# Design review: a minibinder for an Aminobacterium UspA domain protein

A phenylalanine, paired with another in a loop beside a strand and a helix, was the most distinctive residue of this site on the UspA domain protein from Aminobacterium.

Target sequence: MKKALVAIDQSQNSQSLISYAFRFAEKNSIERLDFIHVVTRIDLTIPGYVDYPPHYNEDSIRQSFLNMIEKGMRESGASATPFEFVLATGTPYEEILRMAEKNKYELILIGHRGLSNLERFFIGSVAAKVVRHAPCNILVHLPKETEEPAKT

Starting binder: MSRREEARAAARAFLELRREAERGEIDAYLFALDGDRTTLRIFRRKDDREEEAGRERVSREEFSRALEELLAER

Predicted complex (target, then binder):
């Protein structure tokens, strides 16, 4: 069974990646897409603090991603490839690689950058780690977001 | 030339792909592993077309090392 892992966040880049993933799956006979979002653990250096933030709502986050995936599927214009969504906690590249090793995906799809400049820099160094340790092919999707023209 | 030199050239080609991406010239790039997963090839993708972006096949370990070095040089 040919299947792929798609790493997403709540950015417009990920919205584009989802549509791309469905088109890619149709054209390349990928039979299943698994989407993953990794929530980073908030680790506060406050004396006595040992719990997760009290307002974390997993069901709300999961539904938001499911809505994004359904929207991307519709906008792709491609066949409705069966999919699942996984919400994980940890370091994004570690959780993505762990899942890929466990489930034997043929391909990992990730975004080139997310919503912030830190993610852009982080994606660069993550690329080296992912290329070193990935158990399968990796596709890095590139957004067509608006590029502001540079001043002369 | 040497595998190290080839890996550094491939890593530079990859960084050029990032610049092409920032200019909107490609849709994706692909790291394709060989069957024993010790070497890789890099492709650019645009409108369902794939084109090889650098040397055909490079050592995965040497590429990752070269990429880390180039990123550290700023």
């Amino acid at each position: 069974m040919k299947k792929a892992l798609v790493a997403i966040d709540q950015s417009q880049n990920s919205q584009s990646l989802i549509s791309y993933a469905f088109r890619f799956a149709e054209k390349n006979s990928i039979e299943r897409l698994d989407f993953i979002h990794v929530v980073t653990r908030i680790d506060l250096t406050i004396p006595g603090y040992v719990d997760y933030p009290p307002h974390y709502n997993e069901d709300s986050i999961r539904q938001s991603f499911l809505n994004m995936i359904e929207k991307g599927m519709r906008e792709s214009g491609a066949s409705a490839t069966p999919f699942e969504f996984v919400l994980a906690t940890g370091t994004p590249y570690e959780e993505i690689l762990r899942m890929a090793e466990k489930n034997k995906y043929e391909l990992i799809l990730i975004g080139h950058r997310g919503l912030s400049n830190l993610e852009r820099f982080f994606i660069g160094s993550v690329a080296a780690k992912v290329v070193r340790h990935a158990p399968c092919n990796i596709l890095v999707h590139l957004p067509k977001e608006t590029e502001e023209p540079a001043k002369t | 030339m040497s595998r190290r030199e080839e890996a550094r050239a491939a890593a530079r080609a990859f960084l050029e792909l990032r610049r092409e991406a920032e200019r909107g010239e490609i849709d994706a790039y692909l790291f394709a592993l060989d069957g024993d997963r010790t070497t890789l090839r890099i492709f650019r993708r645009k409108d369902d077309r794939e084109e090889e972006a650098g040397r055909e096949r490079v050592s995965r370990e040497e590429f990752s090392r070269a990429l880390e070095e180039l990123l550290a040089e700023r």

Every structure and effect on binding described here came from computation, not experiment.

The binder's first strand initially paired with the target's backbone at I138, V140 and L142, while its second helix lay against target A128, V131 and R132. A script made each mutant from the template, meaning the best design so far. Mutations always refer to the binder, and target residues are marked as such.

## I26->Y

In the I26->Y mutant, predicted recognition of the target was intact. The loop isoleucine had rested on target L142, which tyrosine only grazed. Binder L17 reached that leucine instead, possibly compensating. The template was unchanged.

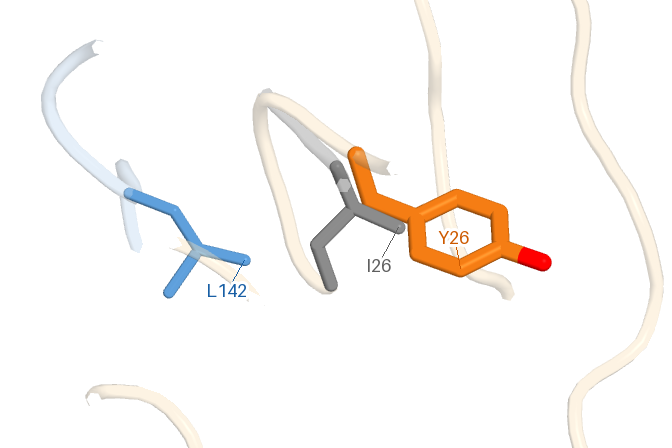
I26->Y beside target L142, with the old side chain gray, the new one orange and the target's residues blue. Throughout, dashed lines are the polar contacts of just the one model drawn; some don't hold up in repeat predictions, and the text doesn't count them.

## L33->F and R45->K

Judged against the template, L33->F with R45->K left predicted binding about level and was not kept. On the first strand, phenylalanine extended packing from target C136 to V131, A134 and N137. On the second, lysine lost arginine's contacts with target Y20 and F24, so the effects may have cancelled.

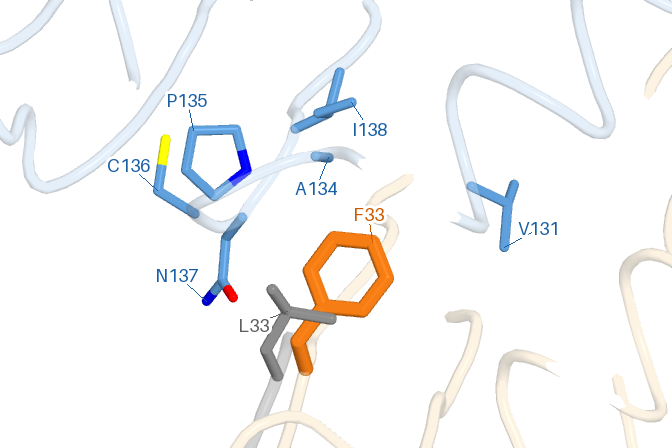
L33->F with target V131, A134, C136 and N137.

## F14->L and L71->M

F14->L with L71->M was a predicted improvement and became the template. In the first helix, leucine brushed target F122, where phenylalanine had lacked a steady partner. In the second, flexible methionine reached target S125 as well as G124. Neither mutation was tested alone on this template.

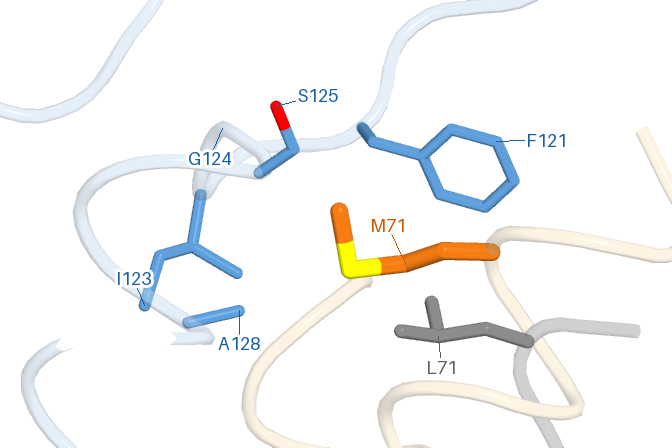
L71->M near target G124, S125 and A128.

## L14->M, L30->D, L33->T and L70->Y

With L14->M, L30->D, L33->T and L70->Y, predicted recognition was far poorer, and the mutant was dropped. It could not be placed reliably on the target, leaving its contacts unknown. Binder L30 had lain against target L139, so putting a charge beside that hydrocarbon side chain was one plausible cause.

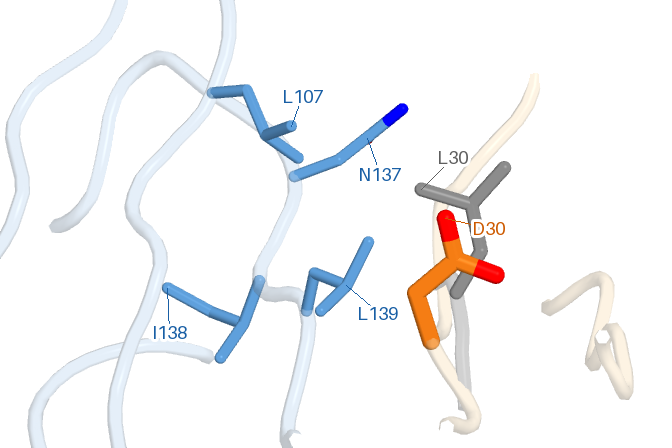
L30->D near target L107 and L139.

## F31->I

Compared with the template, F31->I diminished predicted binding and was rejected. Backbone pairing with target I138 survived, but the ring's packing against target V131, I138 and V140 vanished. Isoleucine was probably too short to cover this hydrophobic patch between helix and strand, and new contacts elsewhere did not make up the difference.

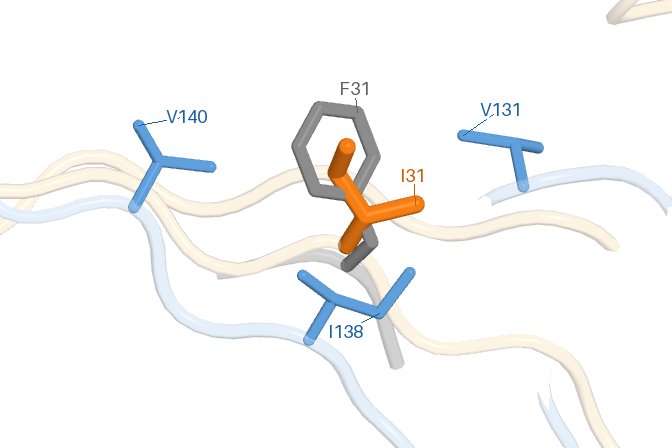
F31->I with target V131, I138 and V140.

## L33->K and M71->Y

L33->K with M71->Y was a computed regression, so the template stood. Lysine kept the backbone hydrogen bond to target N137 but lost leucine's packing against target P135 and C136. Tyrosine traded contact with target G124 and S125 for a hydrogen bond to the backbone of target I123. Either loss could have mattered.

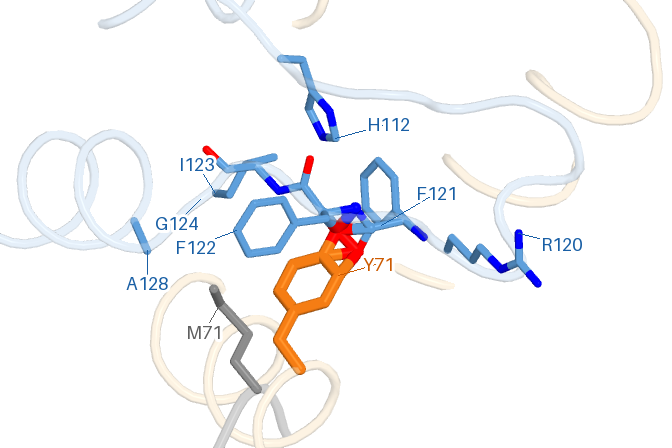
M71->Y near target F121, I123 and G124.

## Y29->F

In the Y29->F mutant, predicted recognition was better, making it the template. This first-strand residue kept its backbone pairing with target V140 and contact with target L142, and added target F122. Removing the hydroxyl probably suited these nonpolar neighbours. Binder L70 also settled against target F121.

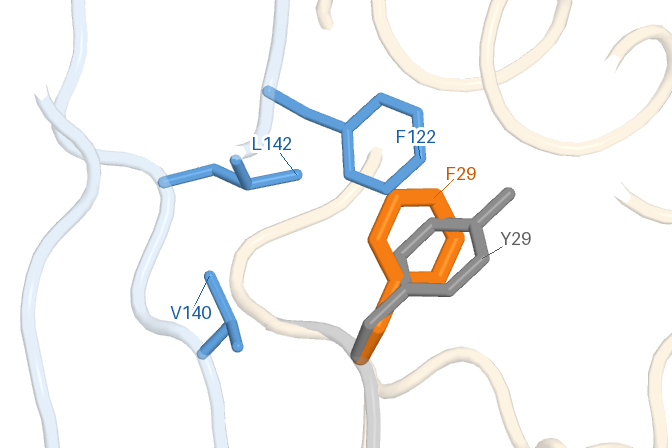
Y29->F with target F122, V140 and L142.

## A21->E, F29->I, R37->L and M71->I

Against the template, A21->E, F29->I, R37->L and M71->I greatly diminished predicted binding and were discarded. Positions 21 and 29 kept their partners, although glutamate now placed a charge against target F122. Leucine lost arginine's contact with target P135, and I71 retained target F121 but not G124, S125 or A128. No single cause could be isolated.

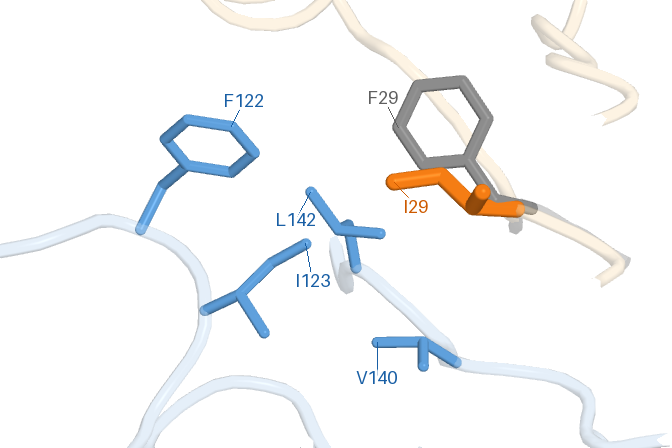
F29->I with target F122, I123, V140 and L142.

## R37->L, R60->M, L67->A and L70->Y

Together, R37->L, R60->M, L67->A and L70->Y were a large predicted regression and went no further. Methionine could not replace arginine's hydrogen bonds to the backbone of target V131, R132 and A134. Alanine scarcely reached target A128, tyrosine only skimmed target F121, and L37 left target P135. The second helix appeared to have lost both polar and hydrophobic support.

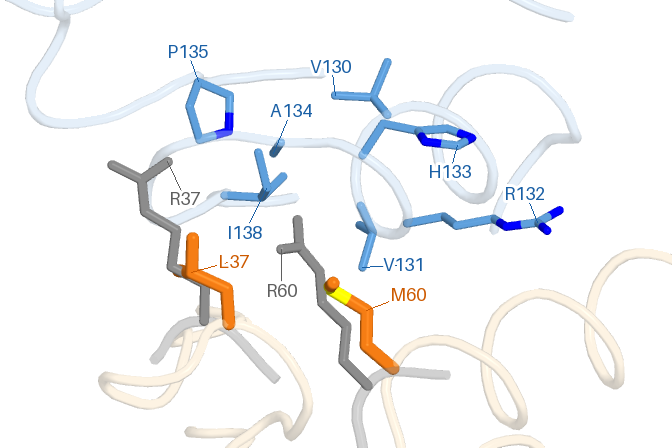
R60->M and R37->L near target V131, R132, A134 and P135.

## E16->V, T38->L, S64->N and R74->Q

With E16->V, T38->L, S64->N and R74->Q, modelled recognition was better, and all four entered the template. In the second helix, asparagine, longer than serine, added a hydrogen bond to the backbone of target R132. The terminal glutamine gained contact with target F121, and binder E50 engaged target Y20. Positions 16 and 38 had no steady target contact before or after, so contacts did not explain any contribution from them.

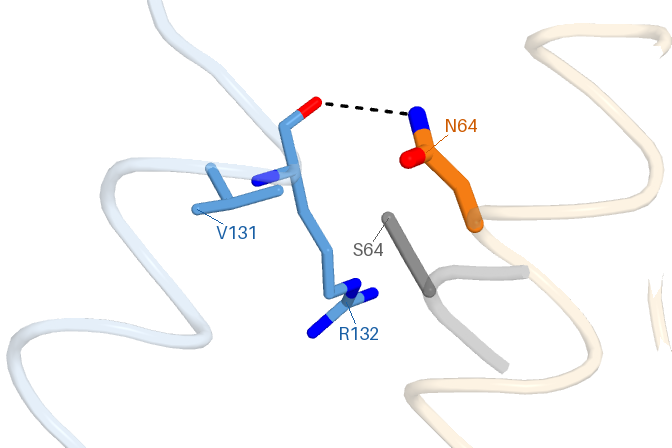
S64->N beside target V131 and R132.

## A21->M, L30->V, L70->Y and M71->V

Relative to the template, A21->M, L30->V, L70->Y and M71->V reduced predicted binding and were set aside. V30 and Y70 kept their partners, but the short V71 lost target F121, S125 and A128. M21 shifted from target F122 to H112, F121 and L142. Binder R18 and F29 also lost target F122, suggesting a disturbed fit around the loop.

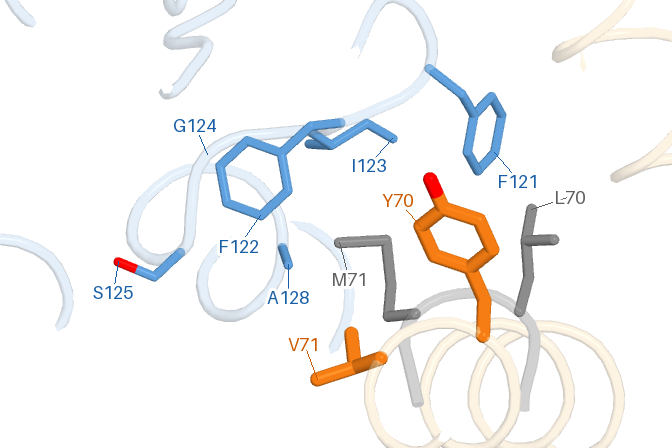
M71->V and L70->Y near target F121, S125 and A128.

## L14->Y and A21->L

L14->Y with A21->L was a steep computed regression and was not adopted. Both first-helix positions had touched target F122. Tyrosine now engaged target F121, including its backbone, while leucine met target L142. The larger side chains may have crowded target F122 out of its place against the helix.

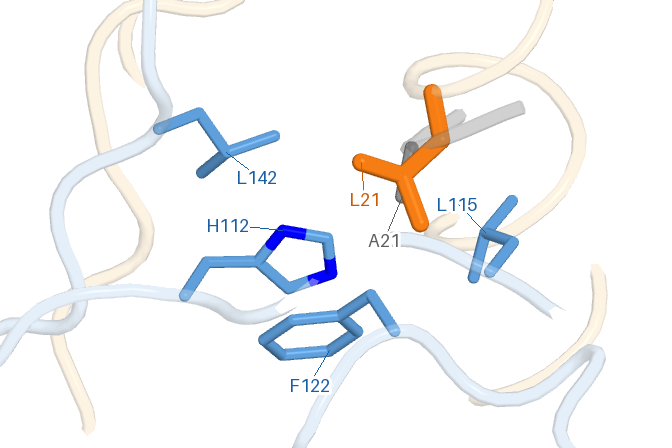
A21->L near target H112, F122 and L142.

## F29->W, E50->R, F63->Y and L67->Q

In the mutant carrying F29->W, E50->R, F63->Y and L67->Q, predicted recognition was far poorer, and the template stayed. Tryptophan touched a broader surface, but it and binder L14, R18 and A21 all lost target F122. Polar Q67 gave up leucine's packing against target A128, V131 and R132. R50 still hydrogen-bonded to target Y20, while Y63 had no steady partner.

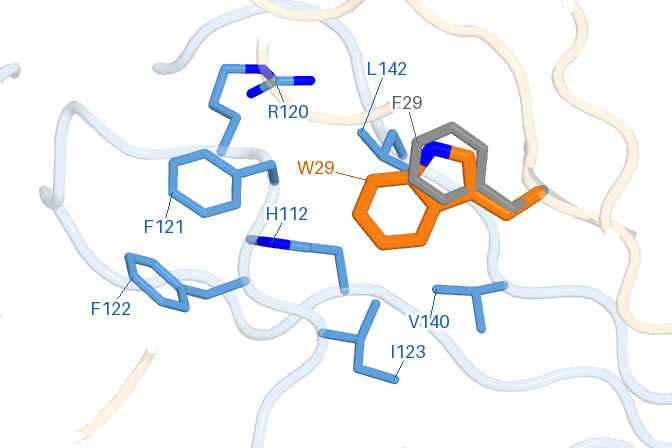
F29->W with target F121, F122, V140 and L142.

## E68->S

Judged against the template, E68->S made no appreciable difference to predicted binding and was not retained. Serine removed the second helix's salt bridge to target R132 and hardly touched that residue. The charge pair apparently added little, as is common when water competes for both partners.

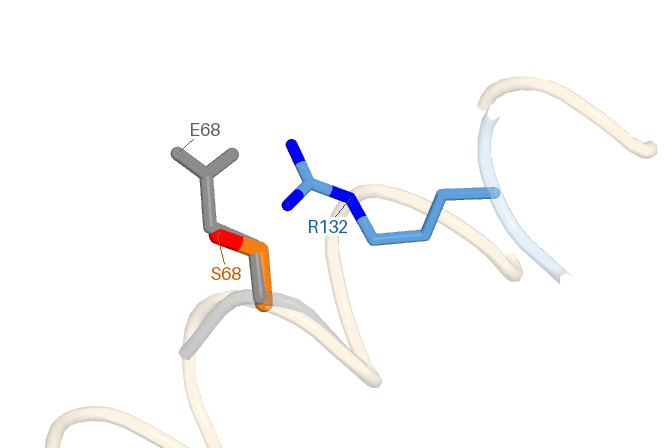
E68->S beside target R132.

## L70->F and Q74->M

L70->F with Q74->M was computed to be level with the template, which stayed in place. Phenylalanine exchanged packing against target F121 for a glancing contact with target F122. Methionine preserved the terminal contact with target F121, perhaps enough to keep that ring covered.

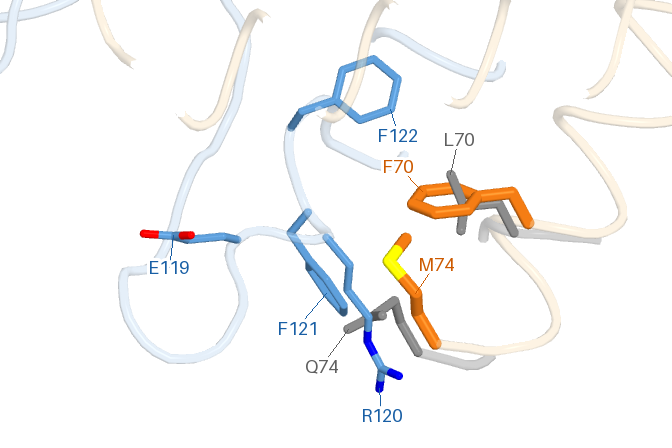
Q74->M and L70->F near target F121 and F122.

## D27->S and R45->F

With D27->S and R45->F, predicted recognition was intact, but neither was carried forward. Serine kept the backbone pairing with target L142 and added a hydrogen bond to target H141. Phenylalanine removed a like-charge encounter with target K144 and lay against target P143 and K144. The contacts did not explain why these apparent gains brought no benefit.

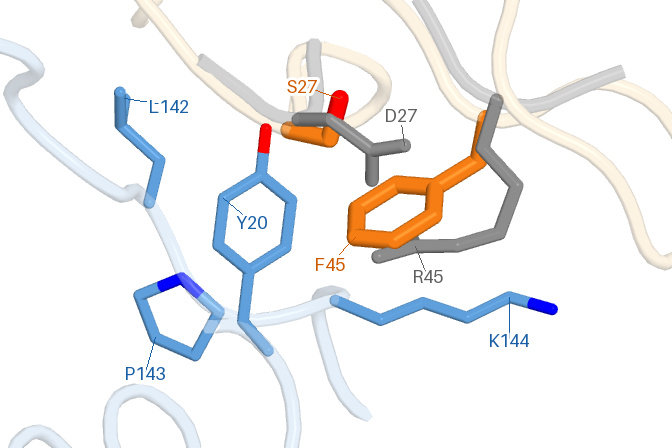
D27->S and R45->F near target L142, P143 and K144.

## M71->L

Compared with the template, M71->L left predicted binding essentially unchanged, and methionine stayed. Leucine held target F121 and A128 while losing target S125. This return to the starting residue suggested that methionine was not essential in this setting.

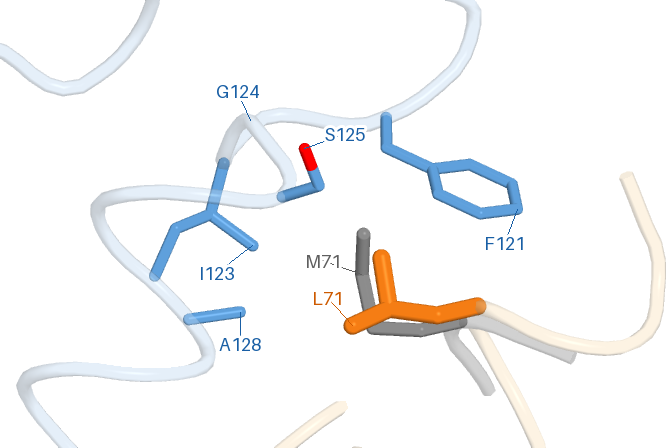
M71->L with target F121, S125 and A128.

## A32->G and M71->E

A32->G with M71->E amounted to no predicted change and did not replace the template. Glycine, like alanine, only brushed target N137 from the first strand. Glutamate lost target F121 and S125 but formed salt bridges with target K129 and R132, which may have offset the lost packing.

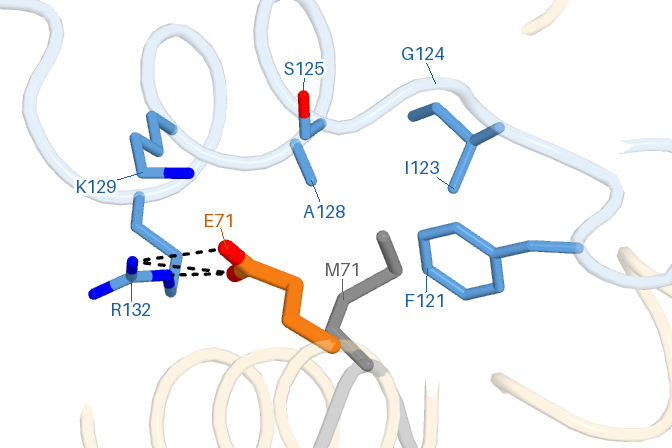
M71->E near target A128, K129 and R132.

## A21->G and E50->Y

In the A21->G and E50->Y mutant, predicted recognition was poorer, and the template was retained. Without alanine's methyl group, position 21 scarcely met target F122, and glycine may also have loosened the helix. On the third strand, tyrosine lost glutamate's hydrogen bond and packing with target Y20. Either mutation could have been responsible.

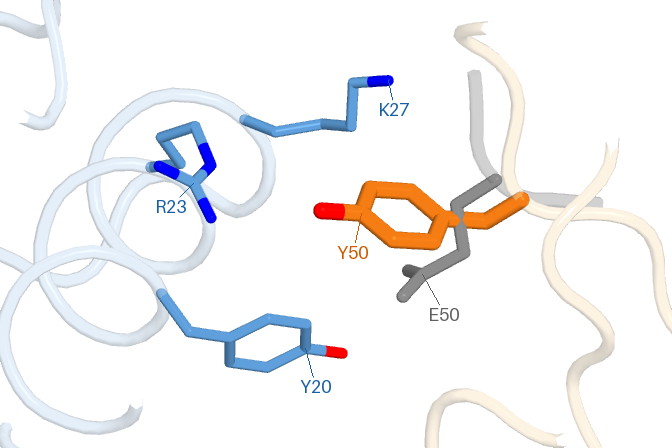
E50->Y near target Y20, R23 and K27.

## The resulting design

The best design combined F14->L, E16->V, Y29->F, T38->L, S64->N, L71->M and R74->Q. Its predicted binding was far better than the starting binder's, and its interface was modelled with confidence.

Final binder: MSRREEARAAARALLVLRREAERGEIDAFLFALDGDRLTLRIFRRKDDREEEAGRERVSREEFNRALEELMAEQ

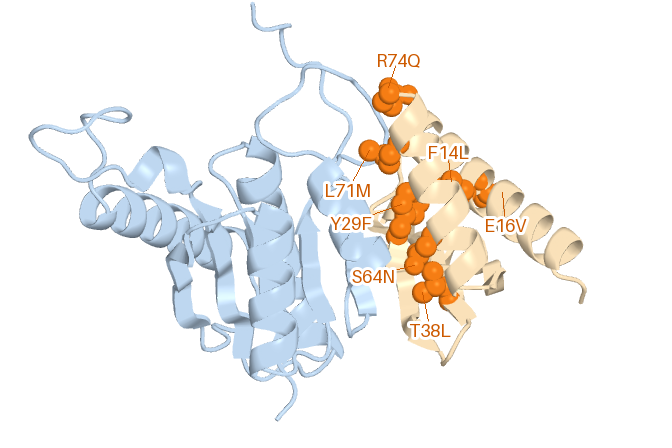
The final complex, with the target pale blue, the binder pale orange and side chains that differ from the start as orange spheres.

## What the predictions favored

The predictions favored a binder strand paired with the target's backbone from N137 to L142 and lined with hydrophobic side chains. Single mutations supported phenylalanine at binder position 29, beside target F122 and L142, and at 31, over target V131, I138 and V140. Combined mutations suggested keeping binder positions 30 and 33 nonpolar.

Around target F122, the favored arrangement was binder L14, L17, R18 and a small A21. Every replacement of that alanine fared worse, though none was tested alone. Along the second helix, the favored design used binder R60 and N64 for hydrogen bonds to the target's backbone and L67 for hydrophobic packing, while L70, M71 and the terminal Q74 covered target F121. Binder positions 26, 27, 45 and 68 tolerated the changes tried, and 71 accepted leucine or, alongside A32->G, glutamate.

On the less certain evidence of combined mutations, the changes to avoid were charge at binder positions 30 and 33, a small or polar residue at 67, tyrosine or beta-branched residues at 71, and extra bulk around target F122.